Target, a DUF7793 domain-containing protein from Cryomorpha ignava: MKLRSIFDRMKKQRLTDTNFEFHLDDRGFYYLRLKEGEEFNMKDIKNINLFILENRDSFQKPFLIEFGYGSTISDGVQEHLTNSANRFSTADAILISTYAHQLIAKFYIRHYKPTKPTKIFESIFEALEWIEKQG

Starting design, an 82-residue minibinder: HRTEAEARAAAAKTLAFDEDFVDGILARGRRTGNDTLLANIPKTRETLADLLDDAENGGDLTADEIVQRAERAMDELISYVN

Predicted starting complex, target first:
């Protein structure tokens, strides 16, 4: 077995852009992290969908969605989420770490009418514990 | 607060997103050799096209019903991915 072939098999299943990072965590959930001060847009949803669809592994899993300090979602994303479920998600854990994001998350849940289990957390430990109970 | 016209416009955007999503699902089906998934693509496309025509040109369905039917069609298609 050639050394190059070994490195190819260690490929990372990670999508990174200027405004977010997305991967399938080894613990069996999708981890979407919105970077500080950046806006999440409809093109990002499309790119994440394509990334998941190009992967041969498990299709639907829980999501952990972390909002970095000062991150936002565009009006287009907000409108989309009122009309469409995240089709790759079995449950959504929304991780926030600041008071400003608490206000945004409350507005999001009031406006977004989730068809799947959805809950807001300040602790990644509690979020992961909840995700395991959804499985 | 949102008018029916605004809701139908939003539904049309959702249907356009769903049609693009079906294209991604087709590509995955071809890469993985998933014949069941591939066989169901035409049915889903026909459903989405009918719903889009209803959203744009008027029909018996409300915007909420259009979105609900699109969601069911997409959920069914996605059930074949695994």
């Amino acid at each position: 077995m050639k050394l190059r072939s070994i490195f190819d098999r260690m490929k990372k299943q990670r999508l990174t852009d200027t405004n977010f990072e997305f991967h399938l965590d080894d613990r069996g959930f999708y981890y979407l992290r919105l970077k500080e001060g950046e806006e999440f847009n409809m093109k990002d949803i499309k790119n994440i969908n394509l990334f998941i669809l190009e992967n041969r592994d498990s299709f639907q899993k829980p999501f952990l969605i972390e909002f970095g300090y000062g991150s936002t979602i565009s009006d287009g994303v907000q409108e989309h989420l009122t009309n469409s479920a995240n089709r790759f998600s079995t449950a959504d854990a929304i991780l926030i770490s600041t008071y400003a994001h608490q206000l945004i998350a409350k507005f999001y849940i009031r406006h977004y009418k989730p068809t799947k289990p959805t809950k807001i957390f300040e602790s990644i430990f509690e979020a992961l514990e909840w995700i395991e109970k959804q499985g | 607060h949102r008018t029916e016209a605004e809701a139908r416009a939003a539904a049309a955007k959702t249907l356009a997103f769903d049609e693009d999503f079906v294209d991604g699902i087709l590509a995955r089906g071809r890469r993985t050799g998933n014949d069941t998934l591939l066989a169901n693509i035409p049915k889903t496309r026909e459903t989405l096209a009918d719903l889009l025509d209803d959203a744009e040109n008027g029909g018996d369905l409300t915007a909420d019903e259009i979105v609900q039917r699109a969601e069911r069609a997409m959920d069914e298609l996605i059930s074949y991915v695994n």

The site is a largely helical patch of the target with adjoining loops. It mixes nonpolar side chains (M42, I45, L53, F59, F88) with polar and charged ones (K46, N49, E79, H80, N83, R87). The binder meets it with helix 1, helix 3 and its C-terminal tail. Every structure and effect described here comes from computational prediction, not measurement. Substitutions are all in the binder, and each candidate is built on and compared with the running best, initially the starting design.

D18Y replaces a helix 1 aspartate that forms a salt bridge with target R87. Predicted binding strength is lower than for the running best. The model cannot place this candidate with confidence, so its contacts are unknown, but losing the negative charge opposite the arginine is a plausible cause.

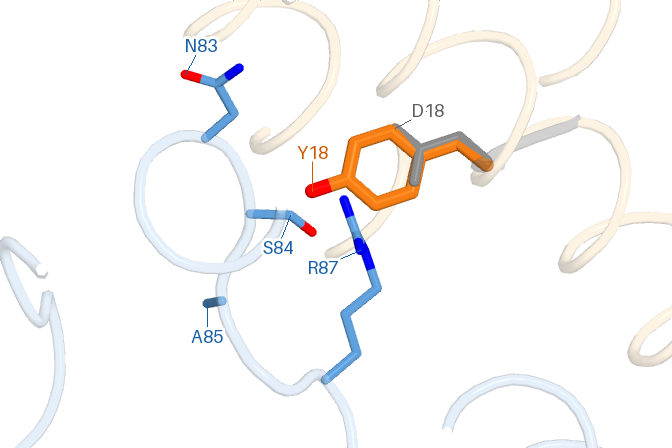
D18Y laid onto the earlier design's pose near target N83, S84, A85 and R87, with the old side chain gray, the new one orange and target residues blue. In every panel, a dashed line is a polar contact in that particular model; the description keeps to bonds found in a majority of the models.

V67I enlarges a helix 3 valine that rests against target N83. The substitution has a neutral influence on predicted binding. Isoleucine touches the same asparagine, and the extra carbon apparently gains little beside this polar partner. Valine stays.

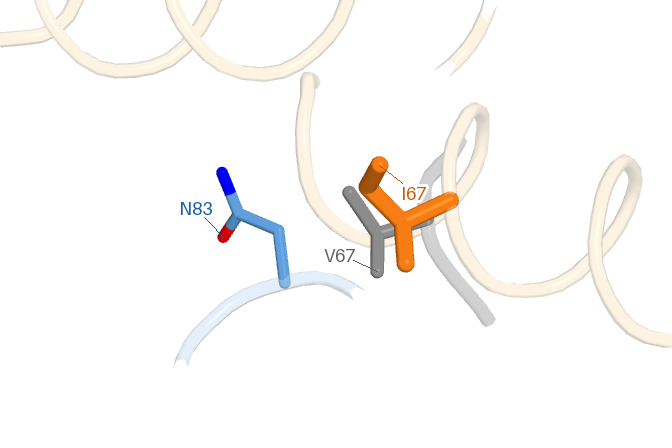
V67I beside target N83.

V81I makes the same exchange in the tail, where the valine lies against target F59. By the model's reckoning, this candidate is a stronger binder than the running best. Isoleucine keeps the contact with F59, and here the added nonpolar surface has an aromatic ring to cover, which may explain the gain. V81I is carried forward.

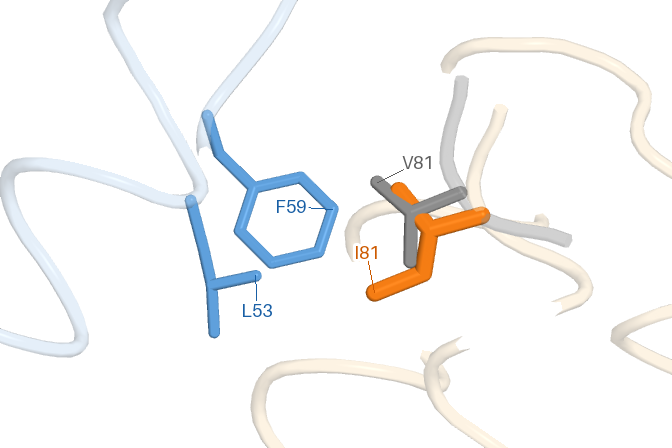
V81I with target L53 and F59.

F21L changes a helix 1 phenylalanine that sits among target N49, L53, R87 and F88. The binder's predicted hold on the target is stronger. Leucine gives up L53 but keeps the other partners. On helix 3, binder I78 now reaches target Q60 and F88, and binder E71 hydrogen bonds to target T115. The smaller side chain may let helix 3 settle closer. F21L joins V81I in the running best.

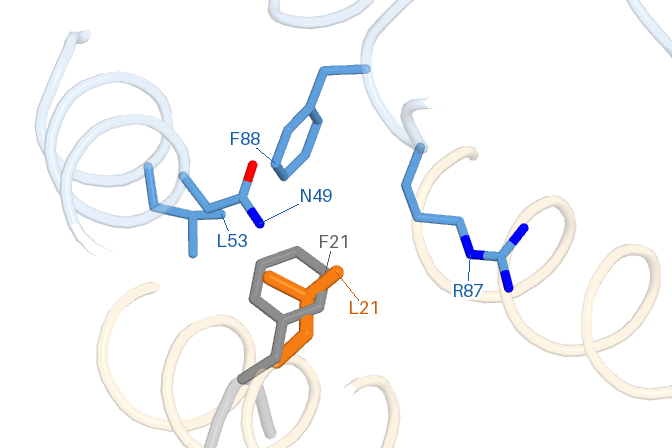
F21L among target N49, L53, R87 and F88.

I25L swaps the helix 1 isoleucine touching target L53 for its isomer. The modelled complex binds far less tightly than the running best. Leucine still touches L53, but binder L21 shifts toward that residue too and leaves target N49, R87 and F88. Moving the side chain's branch one carbon outward seems to disturb the neighboring packing.

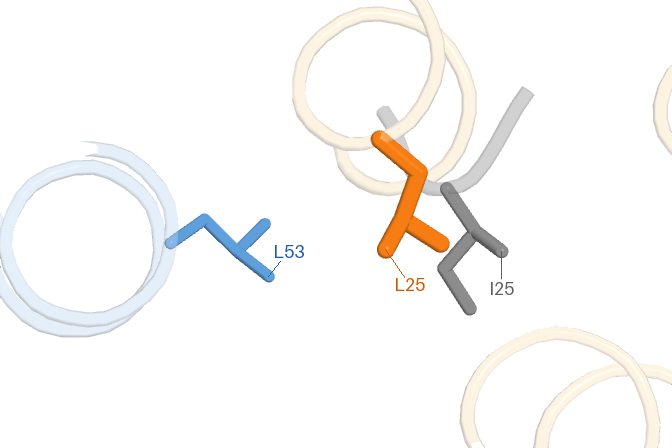
I25L beside target L53.

F17K alters a helix 1 phenylalanine nestled against target M42, I45, K46 and H80. Predicted binding strength falls far below that of the running best, and no reliable binding arrangement emerges. Lysine probably fails to replace the ring's broad nonpolar surface, and it would also bring a positive charge close to target K46.

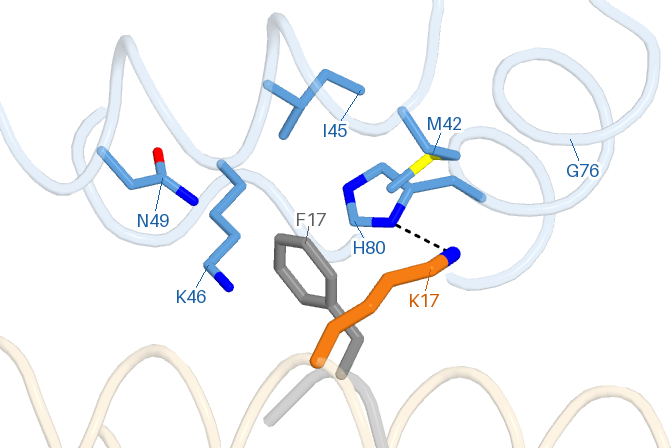
F17K with target M42, I45, K46, N49, G76 and H80.

D18V puts a small nonpolar residue in place of the aspartate paired with target R87. The substitution strongly disfavors binding in the prediction. Valine makes no lasting contact with the target. Binder D75 pairs with R87 instead, while the salt bridge between binder K13 and target E79 disappears. The missing charge at position 18, perhaps compounded by valine's poor fit in helices, likely unsettles helix 1.

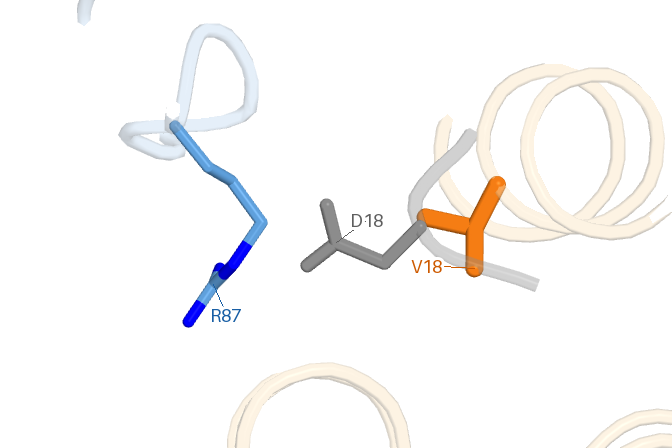
D18V near target R87.

R31M removes a helix 1 arginine that hydrogen bonds to the backbone of target L53. The model rates this candidate as good a binder as the running best. Methionine only grazes target L53 and E54, and binder E71 loses its hydrogen bond to target T115. Neither hydrogen bond seems to contribute much on balance. Arginine is retained.

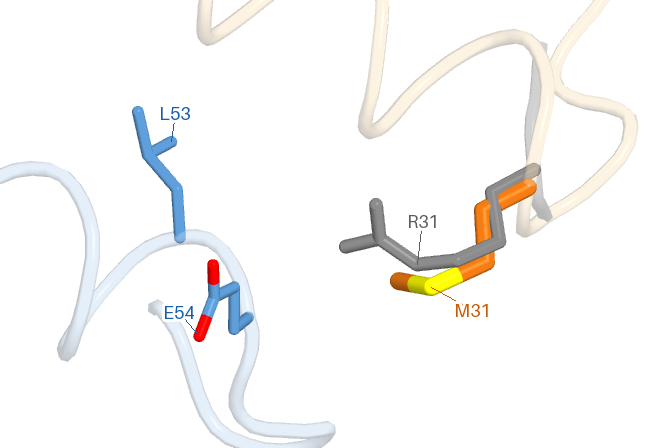
R31M near target L53 and E54.

A7H enlarges an alanine early in helix 1 that only brushes target N83. The binder's computed hold on the target is weaker. Histidine finds no consistent partner, and the backbone of binder A10 loses a hydrogen bond to N83. The contacts offer no firm explanation, though histidine is less favorable to a helix than alanine.

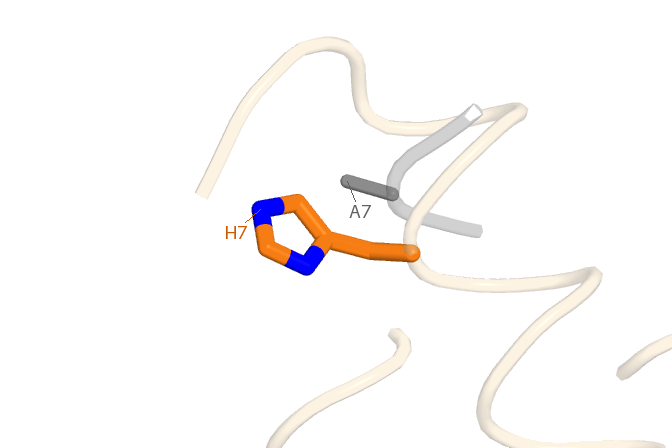
A7H, with no target residue close enough to be drawn.

M74Y replaces a helix 3 methionine that, in the running best, lies just within reach of target R87. The complex is predicted to bind about as tightly as before. Tyrosine lies against the arginine and binder D18 gains a hydrogen bond to target S84, but hydrogen bonds to target N83 and T115 are lost. These changes may cancel, and methionine stays.

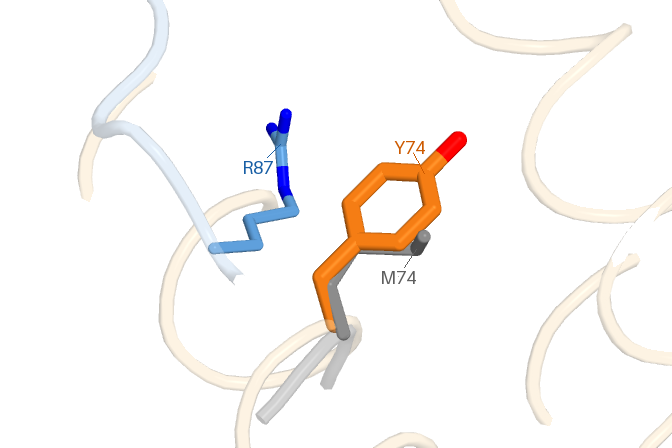
M74Y beside target R87.

L21Y returns an aromatic ring to the position where leucine contacts target N49, R87 and F88. Binding strength seems far lower in the model than for the running best, and the candidate's placement on the target is uncertain. Since leucine also outperforms phenylalanine here, space is probably limited, and tyrosine adds a hydroxyl that may be hard to accommodate.

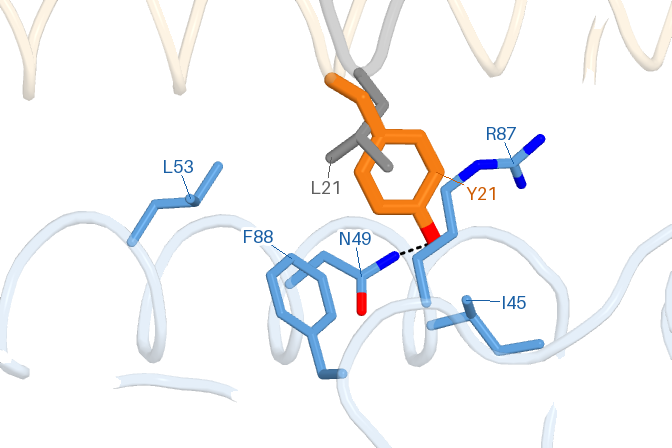
L21Y with target I45, N49, L53, R87 and F88.

D18W exchanges the aspartate that pairs with target R87 for the largest aromatic side chain. This disfavors predicted binding. Tryptophan makes only glancing contact with target S84 and R87. Binder E71 and D75 form salt bridges with the arginine, while binder V67 comes away from target N83. Acids supplied from helix 3 apparently do not make up for the one removed from helix 1.

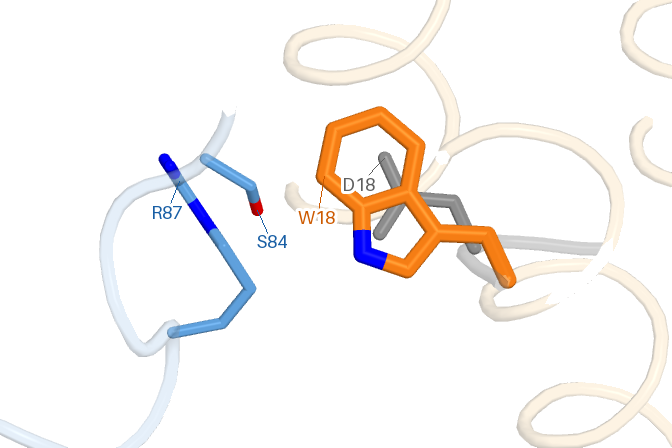
D18W near target S84 and R87.

D18Y is now tested alongside V81I and F21L, again replacing the salt-bridge partner of target R87. By the model's reckoning, it is a weaker binder than the running best. This time the contacts can be read: tyrosine hydrogen bonds to target S84 and R87, while binder L21 leaves R87 and F88. Neutral hydrogen bonds seem a poor substitute for the charge pair, consistent with the other losses at position 18.

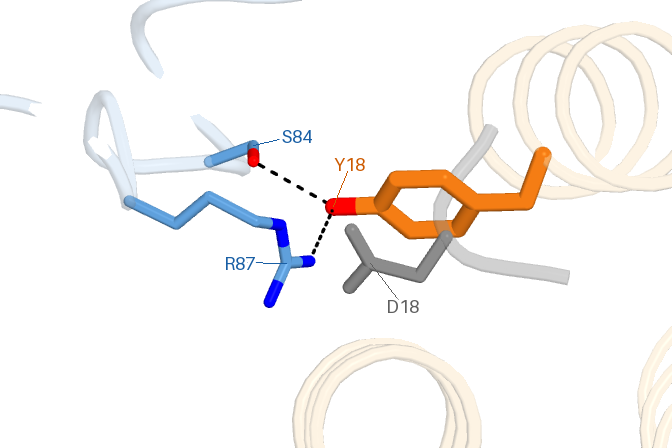
D18Y with target S84 and R87.

I25V shortens the isoleucine that rests on target L53. The binder's predicted hold is essentially unchanged. Valine still reaches L53, and binder L21 loses target F88 but keeps N49 and R87. Valine and isoleucine both branch at the beta carbon, whereas leucine does not, so shape appears to matter more than size here. Isoleucine remains.

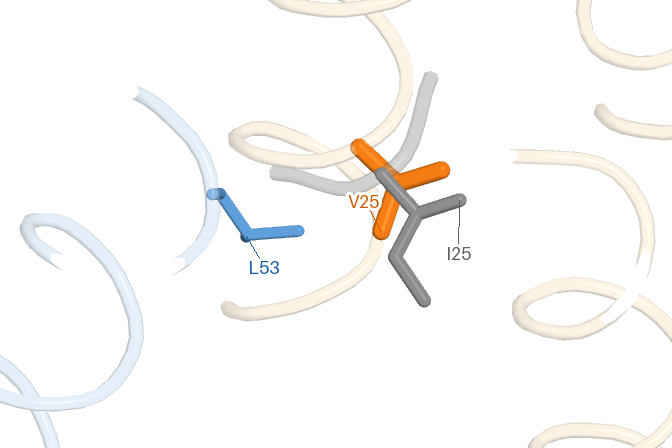
I25V beside target L53.

D20Y changes a helix 1 aspartate that forms a salt bridge with target K46 in the starting design but hardly contacts it in the running best. The modelled complex binds less tightly. Tyrosine leans on K46, and binder T14 gains a hydrogen bond to target N83, so the contacts do not account for the decline. Even a loose attraction between aspartate and lysine may be worth more than the ring's packing.

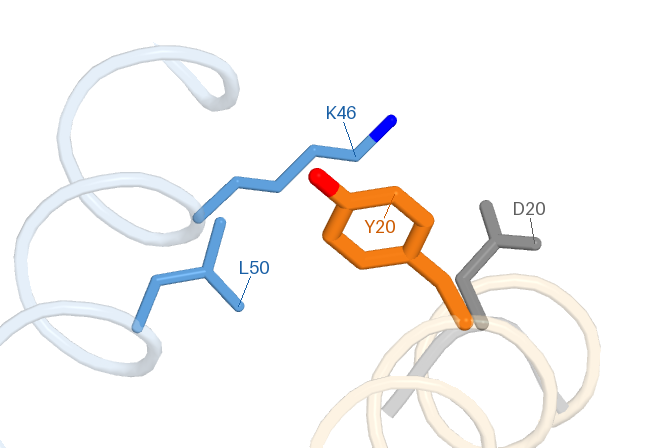
D20Y near target K46 and L50.

E71N replaces a helix 3 glutamate that touches and hydrogen bonds to target T115. Predicted binding strength is far higher than for the running best. Asparagine hydrogen bonds to target R87 and to the backbone of target N83. Binder D75 gains a salt bridge with R87, binder T14 hydrogen bonds to N83, and binder I78 trades target Q60 for F59. The shorter amide probably helps organize a polar network that ties both helices to the same stretch of target. E71N is carried forward.

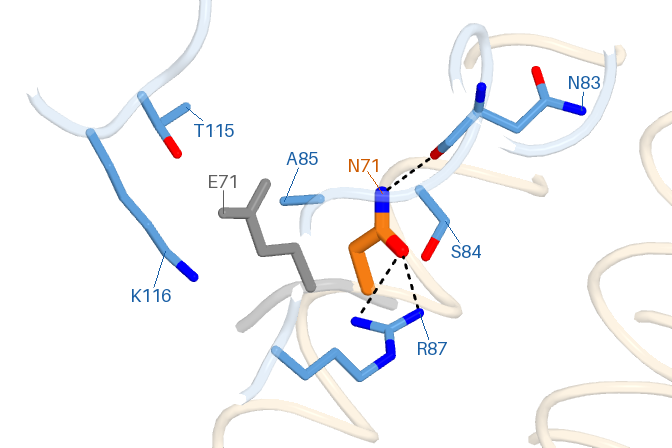
E71N with target N83, S84, A85, R87, T115 and K116.

The best design overall carries F21L, E71N and V81I. It has a confidently modelled interface and is predicted to bind far better than the starting design.

Final sequence: HRTEAEARAAAAKTLAFDEDLVDGILARGRRTGNDTLLANIPKTRETLADLLDDAENGGDLTADEIVQRANRAMDELISYIN

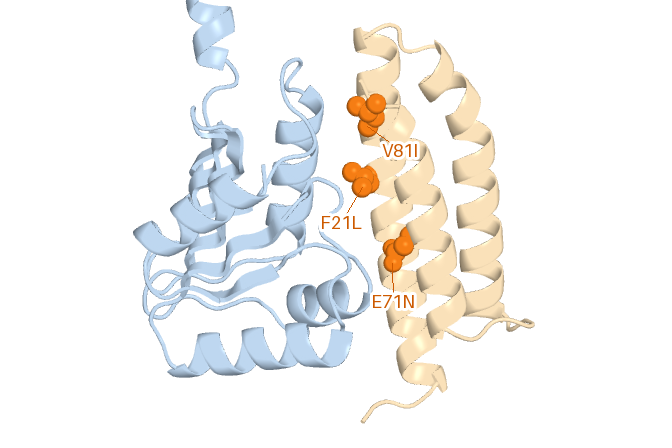
The final complex, with the target pale blue, the binder pale orange and the side chains that differ from the start as orange spheres.

Against this target, the predictions favor a binder that combines well-fitted nonpolar side chains with a polar network around target N83 and R87. On helix 1, that means phenylalanine at 17 against target M42, I45, K46 and H80, leucine at 21 against target N49 and F88, and a beta-branched residue at 25 against target L53. In the tail, isoleucine at 81 is preferred to valine against target F59. The polar side is best served by aspartate at 18 facing target R87 and asparagine at 71 bridging R87 and the N83 backbone. Binder D75 and K13 add salt bridges to target R87 and E79, respectively, though neither position is varied.

Binder positions 31, 67 and 74 each tolerate the replacement tried, without predicted benefit. The predictions argue against lysine at 17, aromatic rings at 21, leucine at 25, histidine at 7, and trading the aspartates at 18 or 20 for uncharged side chains, even when the newcomer makes contacts of its own.